# A nanobody against a cupin domain

The binder covers a patch of strands and neighbouring loops on a cupin type-2 domain-containing protein. The surface mixes long polar side chains, small alanines and exposed leucine, and offers backbone groups for hydrogen bonding.

Target sequence: MAIPHVTPGQAIDIRPSADDPDGARTVALFKSRDLEVMRLVLTAGKALPPHKVAHEITIQCISGALAVTTDAGRHQLQAGQLLYLDREAVHDVLALEDAMALVTVVLP

Starting nanobody: QVQLVETGGGLVQPGGSLRLSCTASGFTIRNYVMTWYRQAPGKQRELVAVIAKDPSKTNYTDSVRGRFTISRDNTKNMVYLQMNSLKPEDTAVYYCNVHTTNSWGQGTQVTVSS

Co-folded model of the target and the binder:
Amino acid sequence: MAIPHVTPGQAIDIRPSADDPDGARTVALFKSRDLEVMRLVLTAGKALPPHKVAHEITIQCISGALAVTTDAGRHQLQAGQLLYLDREAVHDVLALEDAMALVTVVLP
Amino acid sequence: QVQLVETGGGLVQPGGSLRLSCTASGFTIRNYVMTWYRQAPGKQRELVAVIAKDPSKTNYTDSVRGRFTISRDNTKNMVYLQMNSLKPEDTAVYYCNVHTTNSWGQGTQVTVSS
Repeated sequence: MAIPHVTPGQAIDIRPSADDPDGARTVALFKSRDLEVMRLVLTAGKALPPHKVAHEITIQCISGALAVTTDAGRHQLQAGQLLYLDREAVHDVLALEDAMALVTVVLP
Repeated sequence: QVQLVETGGGLVQPGGSLRLSCTASGFTIRNYVMTWYRQAPGKQRELVAVIAKDPSKTNYTDSVRGRFTISRDNTKNMVYLQMNSLKPEDTAVYYCNVHTTNSWGQGTQVTVSS
């Protein structure tokens, strides 16, 4: 599915909905010149393998809990918490509970 | 400094039971999801059980569901793993973890053998 384009200033709903065919899935919400924003959805026990992104990212936990592991340490990220990762930081993500997070990627 | 110390492991026959304890220091567990992992020889460390801040919310890997019970005592700063109906496949070093530290503790060895 192509990344949707959102008009600047247009609000989007990040919450899962029964009417949204992508509501229970990880999806890109939008990509602009400078930002890409994704909704990350993982069921308990699921993990993303270690990877890295060229620029800084933020991970904001919306519901549930995640473990984020980097070379510098491990962090439990719960609903209402946010962390950021520096450029090219290798990280993995494990869902400790059914979790949803907002991931913002800074683009070149 | 955060420390998690696991105790209660041992040698037990198939069908037996053990209760593991995890004593936390340097932080209070009350505000954290707590976990148990295990690592068998030659295998990757795997998540076994999870307990949320709400102690009634737990989750387990399929191979232990119905046999193992995770619990917590926030006033004693401890997490427990009750292991019933133990099988040889449960043989491993067991670790508790909070995912706010760079290191694993020494763990506690559980050996299930006849």

Numbering is sequential along each chain, with no antibody scheme applied. All structures here are computed, and the effect of each edit is inferred from prediction rather than measured. Edits are always to the binder, and each candidate is compared with the current lead, initially the starting nanobody.

## CDR1 and CDR3 along the target strand

Candidate 1 combines p.Val33Asp and p.Thr100Val. In CDR1, Val33 packs against target Gln76, Leu96 and Glu97 and hydrogen-bonds to Gln76 through its backbone; Thr100, in CDR3, only grazes target Arg74 and Gln76. With these edits in place, the binder is predicted to underperform the current lead. No reliable pose emerges, but a carboxylate may sit poorly between the target's greasy Leu96 and acidic Glu97.

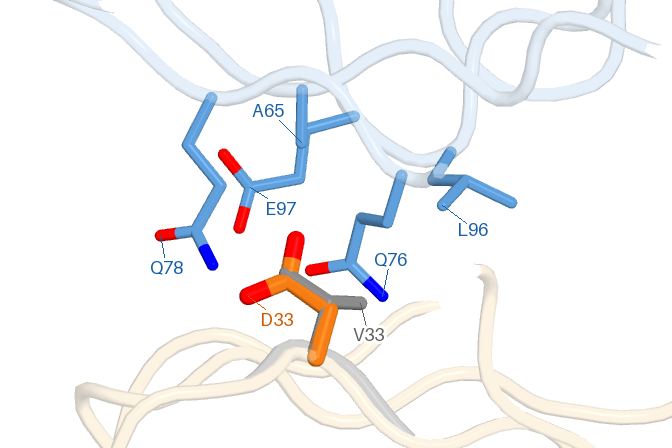
The p.Val33Asp edit, overlaid on the lead's pose near target Gln76, Leu96 and Glu97, with the old side chain gray, the new one orange and target residues blue. In every panel, a dashed line is a polar contact in that particular model; a bond that most other predictions lack is treated as absent in the text.

Candidate 2 carries p.Asn31His and p.Asn97Gln. The backbone of Asn31 in CDR1 hydrogen-bonds to target Gln78, and Asn97 in CDR3 bonds to target Arg74. Relative to the current lead, the pair seems to disfavor complex formation in the model. The binder's placement is uncertain; the longer glutamine might misalign the amide that meets Arg74.

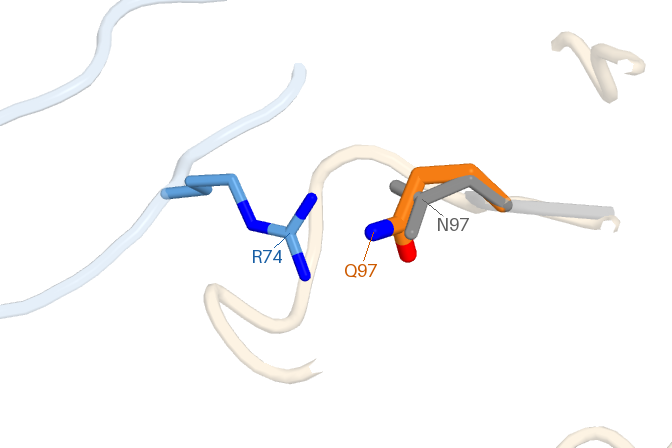
The p.Asn97Gln edit beside target Arg74, overlaid on the lead's pose.

Candidate 3 pairs p.Val33His with p.Asn97Gln, altering the packing around target Leu96 and the bond to target Arg74. There is reason to expect weaker binding. No dependable geometry results. Glutamine at 97 is shared with the previous candidate, which makes it a suspect without clearing histidine.

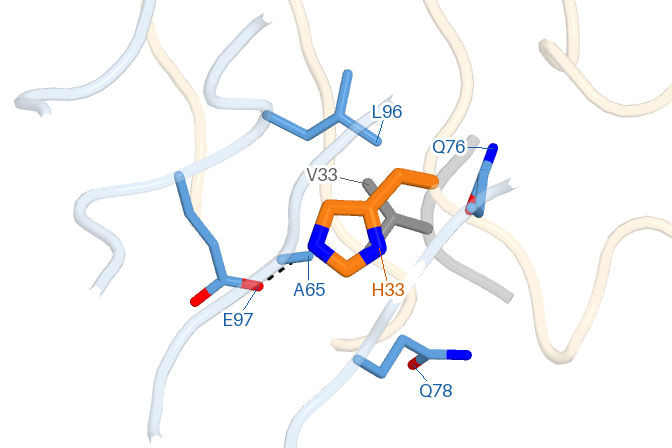
The p.Val33His edit among target Gln76, Leu96 and Glu97.

## CDR1 and the interface rim

Candidate 4 introduces p.Thr35Arg in CDR1 and p.Asn59Asp in CDR2. Thr35 brushes target Leu96, and Asn59 brushes target Ala44. Should the binder carry both, its affinity is predicted to fall. The model cannot settle on a pose. Both edits bring charge toward nonpolar groups, and arginine may also be too bulky.

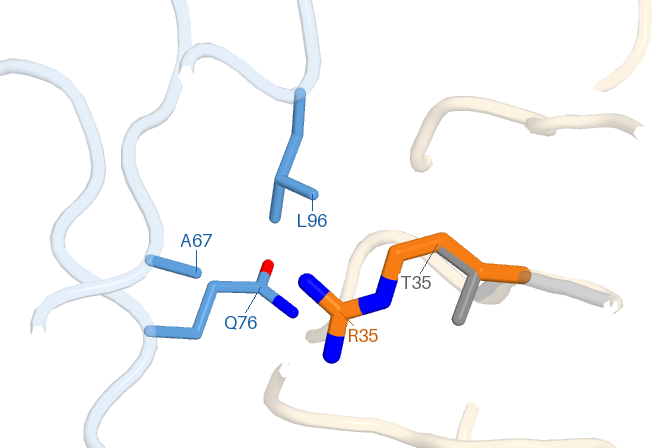
The p.Thr35Arg edit near target Ala67, Gln76 and Leu96, overlaid on the lead's pose.

Candidate 5 has p.Tyr32Arg and p.Asn59Gln. Tyr32 of CDR1 rests against target Gln76, while Asn59 lies at the rim by target Ala44. Evaluated computationally, the pair hurts binding. The arrangement is unresolved, though a flexible arginine may cover Gln76 less well than a flat ring does.

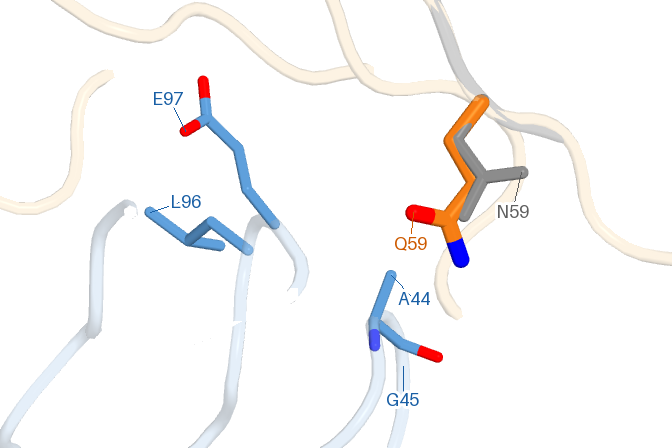
The p.Asn59Gln edit near target Ala44 and Gly45, overlaid on the lead's pose.

Candidate 6 takes p.Asn59Ile and p.Thr100His, replacing residues that merely skim the target, at Ala44 and at Arg74 and Gln76 respectively. With these edits, predicted binding weakens. No trustworthy pose forms, and such faint original contacts do not explain the loss.

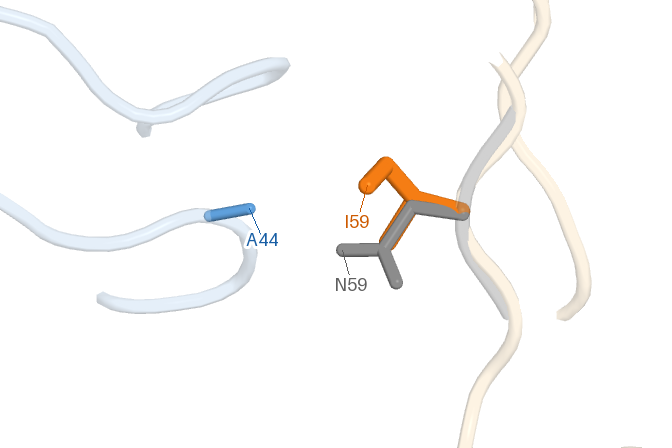
The p.Asn59Ile edit beside target Ala44, overlaid on the lead's pose.

## The patch around target Leu96 and Glu97

Candidate 7 joins p.Val33Ala to p.Thr100Pro. Val33 lies against target Gln76, Leu96 and Glu97, whereas Thr100 hardly reaches the target. The edited binder is expected to underperform the current lead. Its position is unclear. Alanine offers less packing surface, and proline restricts the CDR3 backbone, so either could contribute.

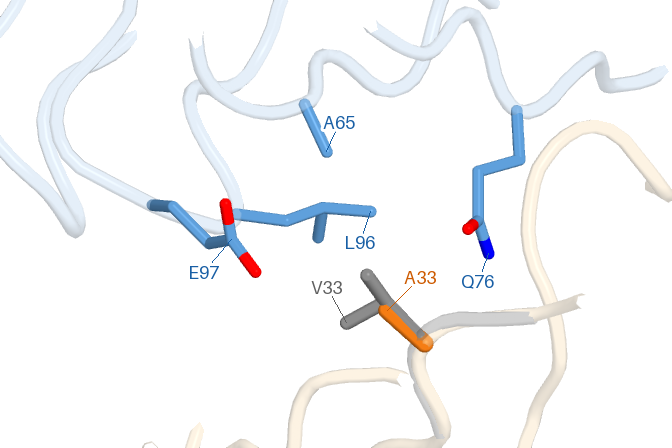
The p.Val33Ala edit near target Gln76, Leu96 and Glu97, overlaid on the lead's pose.

Candidate 8 brings p.Tyr32Trp and p.Val33Tyr. Both old residues pack against target Gln76, and Val33 also meets target Leu96 and Glu97. Relative to the current lead, these edits seem to favor complex formation in the model, and both carry forward.

Trp32 still lies on Gln76. Tyr33 keeps the valine's contacts, extends to target Ala65 and Gln78, and hydrogen-bonds to Glu97, although the binder's His99 loses its packing on Leu96. Tyrosine plausibly suits this mixed patch because its ring covers nonpolar surface while its hydroxyl can meet a carboxylate. Tryptophan's share of the gain is not separable.

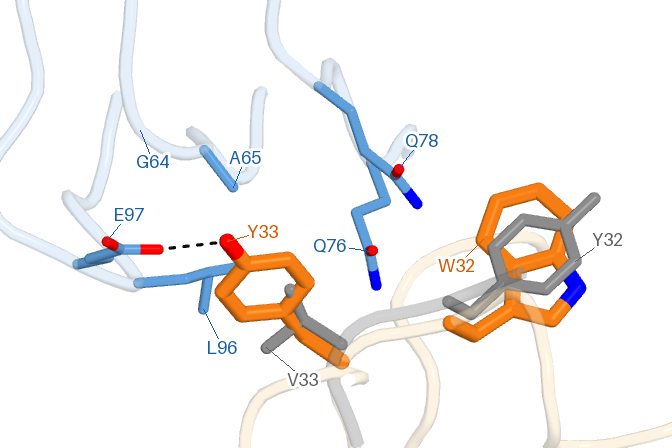
The p.Val33Tyr and p.Tyr32Trp edits with target Ala65, Gln76, Gln78, Leu96 and Glu97.

Candidate 9 tests p.Tyr33Lys and p.Asn97Leu. Tyr33 spans the patch from target Ala65 to Glu97, and Asn97 hydrogen-bonds to target Arg74. There is reason to expect much weaker binding. The model finds no convincing pose. Lysine could in principle pair with Glu97 but lacks the ring's broad face, and leucine's side chain cannot hydrogen-bond to Arg74.

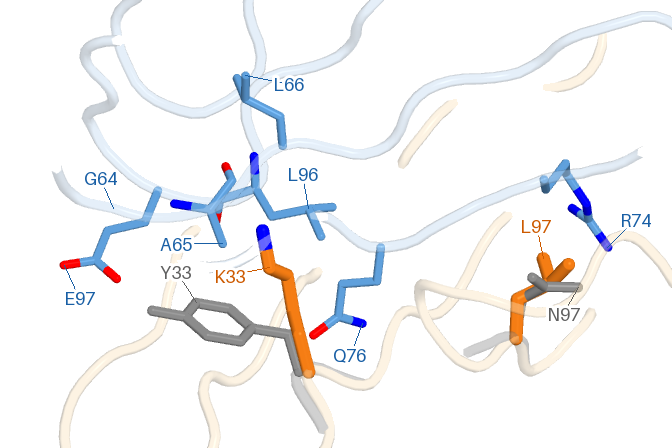
The p.Tyr33Lys and p.Asn97Leu edits near target Arg74, Leu96 and Glu97, overlaid on the lead's pose.

## Backbone pairing and CDR1 packing

Candidate 10 makes two CDR3 edits, p.Val98Asn and p.Thr101Gly. The backbone of Val98 bonds to target Gln76, while Thr101 now makes only glancing contact with target Arg74. Should the binder carry these edits, its affinity is predicted to rise, so this becomes the current lead.

Asn98 preserves the bond to Gln76. The backbone of Gly101 hydrogen-bonds to Arg74, including its main chain. Glycine's flexibility may let the loop settle against the target strand, though Asn98 could also help shape it.

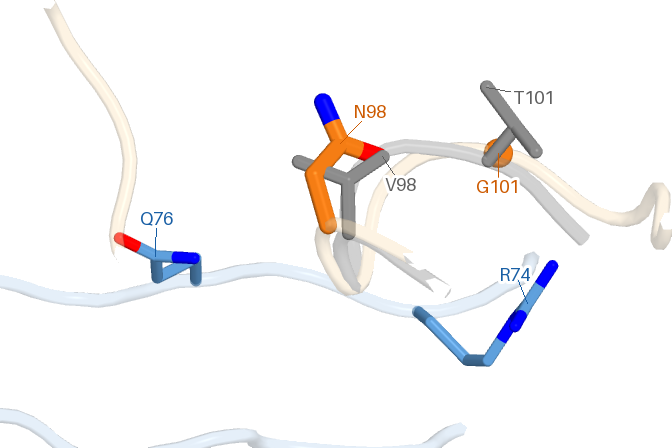
The p.Thr101Gly and p.Val98Asn edits beside target Arg74 and Gln76.

Candidate 11 applies p.Trp32Tyr and p.Tyr33Ala, changing the ring on target Gln76 and the ring that reaches target Ala65, Gln78, Leu96 and Glu97. In the calculation, these edits hurt binding. Tyr32 still covers Gln76, but Ala33 retains only the backbone bond to Gln76 and packing on Leu96. The binder's Lys53 also stops packing against Gln78. The shrunken contact at 33 is the likeliest cause.

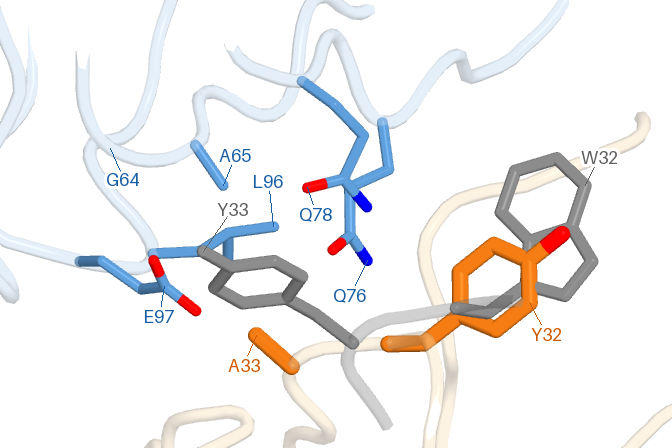
The p.Tyr33Ala and p.Trp32Tyr edits with target Ala65, Gln76, Leu96 and Glu97.

Candidate 12 contains p.Asn98Gln and p.Gly101Tyr. Both old residues bond through their backbones, Asn98 to target Gln76 and Gly101 to target Arg74. With this pair, modelled binding weakens. Gln98 keeps its bond, but Tyr101 scarcely reaches Arg74. As with threonine, a side chain at 101 may hinder the close backbone approach that glycine allows.

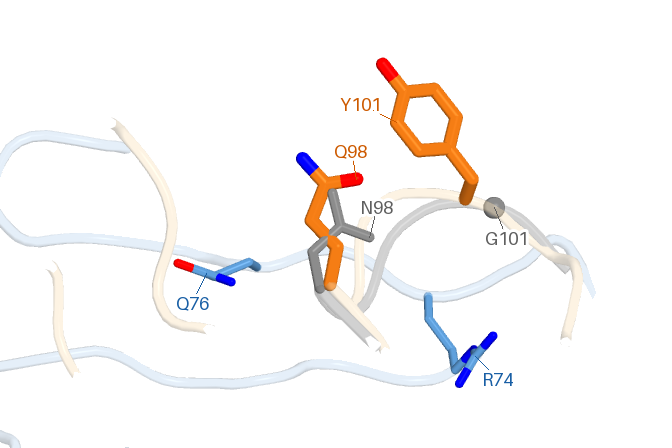
The p.Gly101Tyr and p.Asn98Gln edits beside target Arg74 and Gln76.

## Contacts with target Gln76 and Gln78

Candidate 13 combines p.Lys53Leu and p.Asn98Thr. Lys53, in CDR2, hydrogen-bonds to target Gln78, and the Asn98 backbone holds target Gln76. With these edits in place, the binder is predicted to fall far behind the current lead. No firm pose is found. Leucine cannot replace lysine's polar tip, which may matter more than the edit at 98, where valine, asparagine and glutamine all support the backbone bond.

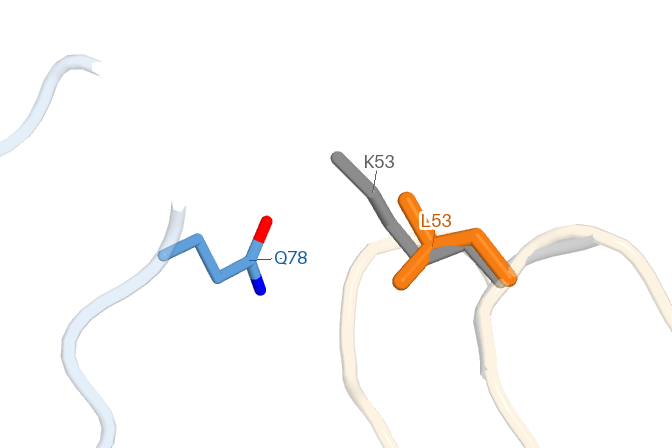
The p.Lys53Leu edit beside target Gln78, overlaid on the lead's pose.

Candidate 14 carries p.Tyr33Gln and p.Lys53His. Both old residues contact target Gln78, and Tyr33 also covers target Leu96 and bonds to Glu97. Relative to the current lead, the pair seems to strongly disfavor the modelled complex. The binding geometry is undetermined. Both replacements can hydrogen-bond, but glutamine may lack the necessary breadth and histidine the reach.

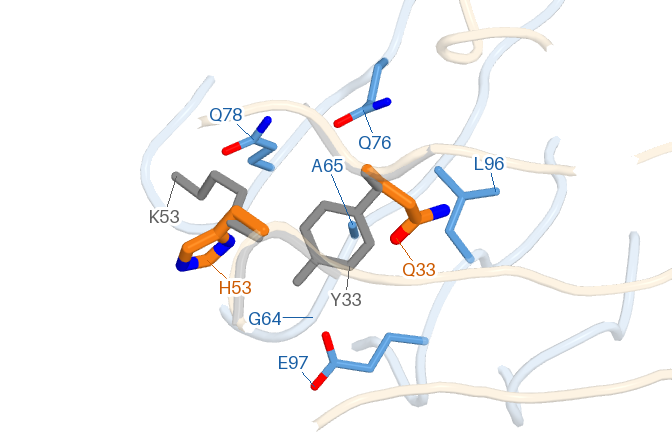
The p.Tyr33Gln and p.Lys53His edits near target Gln78, Leu96 and Glu97, overlaid on the lead's pose.

Candidate 15 pairs p.Tyr33Leu with p.Asn98Asp. Both old residues make backbone bonds to target Gln76, with Tyr33 adding its packing and its bond to target Glu97. There is reason to expect a large drop in binding, and no credible pose is available. Leucine is hydrophobic but has no hydroxyl for Glu97; the new charge at 98 could also be costly.

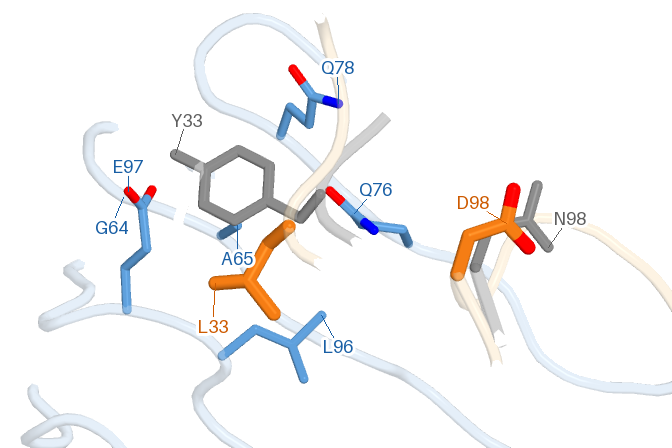
The p.Tyr33Leu and p.Asn98Asp edits with target Gln76, Leu96 and Glu97.

## The rim and the neighbourhood of target Arg74

Candidate 16 introduces p.Asn59Leu and p.Ser103Phe. In the current lead, Asn59 packs against target Ala44, and the backbone of Ser103 in CDR3 bonds to target Arg74. Should the binder carry both, its predicted affinity holds roughly steady, and the lead is unchanged. Leu59 touches target Gly45 as well as Ala44, while Phe103 only brushes Arg74. A gain may cancel a loss, or neither contact may matter much.

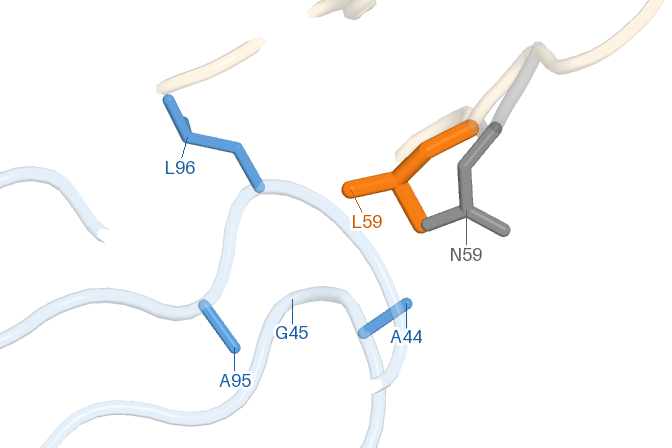
The p.Asn59Leu edit near target Ala44 and Gly45.

Candidate 17 has p.His99Glu and p.Thr100Gln. In the current lead, His99 of CDR3 packs against target Ala67 and Leu96 and pairs backbone to backbone with target His75 and Gln76. Thr100 grazes target Arg74. By computation, these edits help binding, and both are kept.

Glu99 retains the packing and the Gln76 pairing and adds a salt bridge to Arg74, while Gln100 hydrogen-bonds to the Gln76 backbone. The His75 pairing disappears, as does packing between the binder's framework Trp104 and Arg74. The new polar contacts probably outweigh these losses, though neither edit is tested alone.

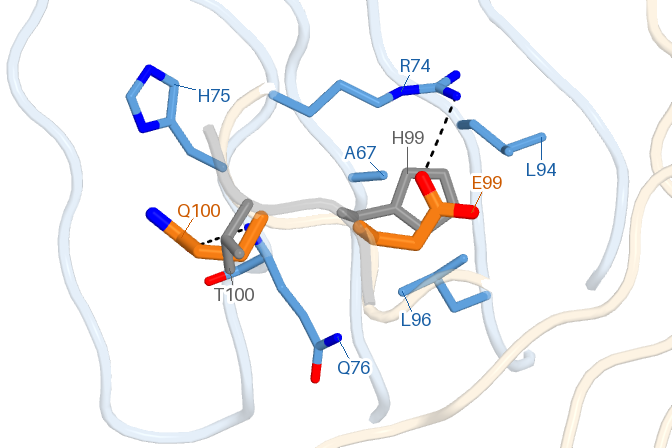
The p.His99Glu and p.Thr100Gln edits with target Ala67, Arg74, Gln76 and Leu96.

## The assembled interface

Candidate 17 is the best design overall, carrying p.Tyr32Trp, p.Val33Tyr, p.Val98Asn, p.His99Glu, p.Thr100Gln and p.Thr101Gly. It is predicted to bind far better than the starting nanobody, although its modelled interface is only moderately certain.

Final sequence: QVQLVETGGGLVQPGGSLRLSCTASGFTIRNWYMTWYRQAPGKQRELVAVIAKDPSKTNYTDSVRGRFTISRDNTKNMVYLQMNSLKPEDTAVYYCNNEQGNSWGQGTQVTVSS

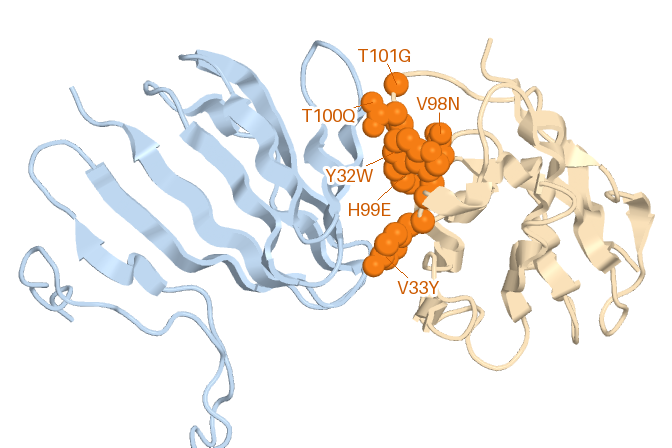
The whole final complex, with the target pale blue, the binder pale orange and side chains that differ from the start as orange spheres.

Because every candidate changes two residues, preferences at single positions remain inferences. The predictions favor a binder that follows the target strand through Arg74, Gln76 and Gln78 while covering Leu96 and Glu97. In CDR1, that means an aromatic residue at 32, tryptophan in the best design, and tyrosine at 33 to combine broad packing with a hydrogen bond.

In CDR3, they favor backbone bonds from 98 and 99 to target Gln76, glutamate at 99 facing target Arg74, glutamine at 100, and glycine at 101 for a close approach. In CDR2, long, polar Lys53 serves target Gln78, and Lys57 forms a salt bridge with target Glu97. Binder Tyr37, Leu47 and Val50 add support at target Arg74, Leu94 and Leu96 respectively, though these and Lys57 are never varied.

The predictions argue against small, charged or purely aliphatic replacements for Tyr33, bulk at 101, and giving up Lys53 or Asn97, although Asn97's bond to target Arg74 is not evident in the final model. No candidate edited at rim position 59 shows a predicted gain.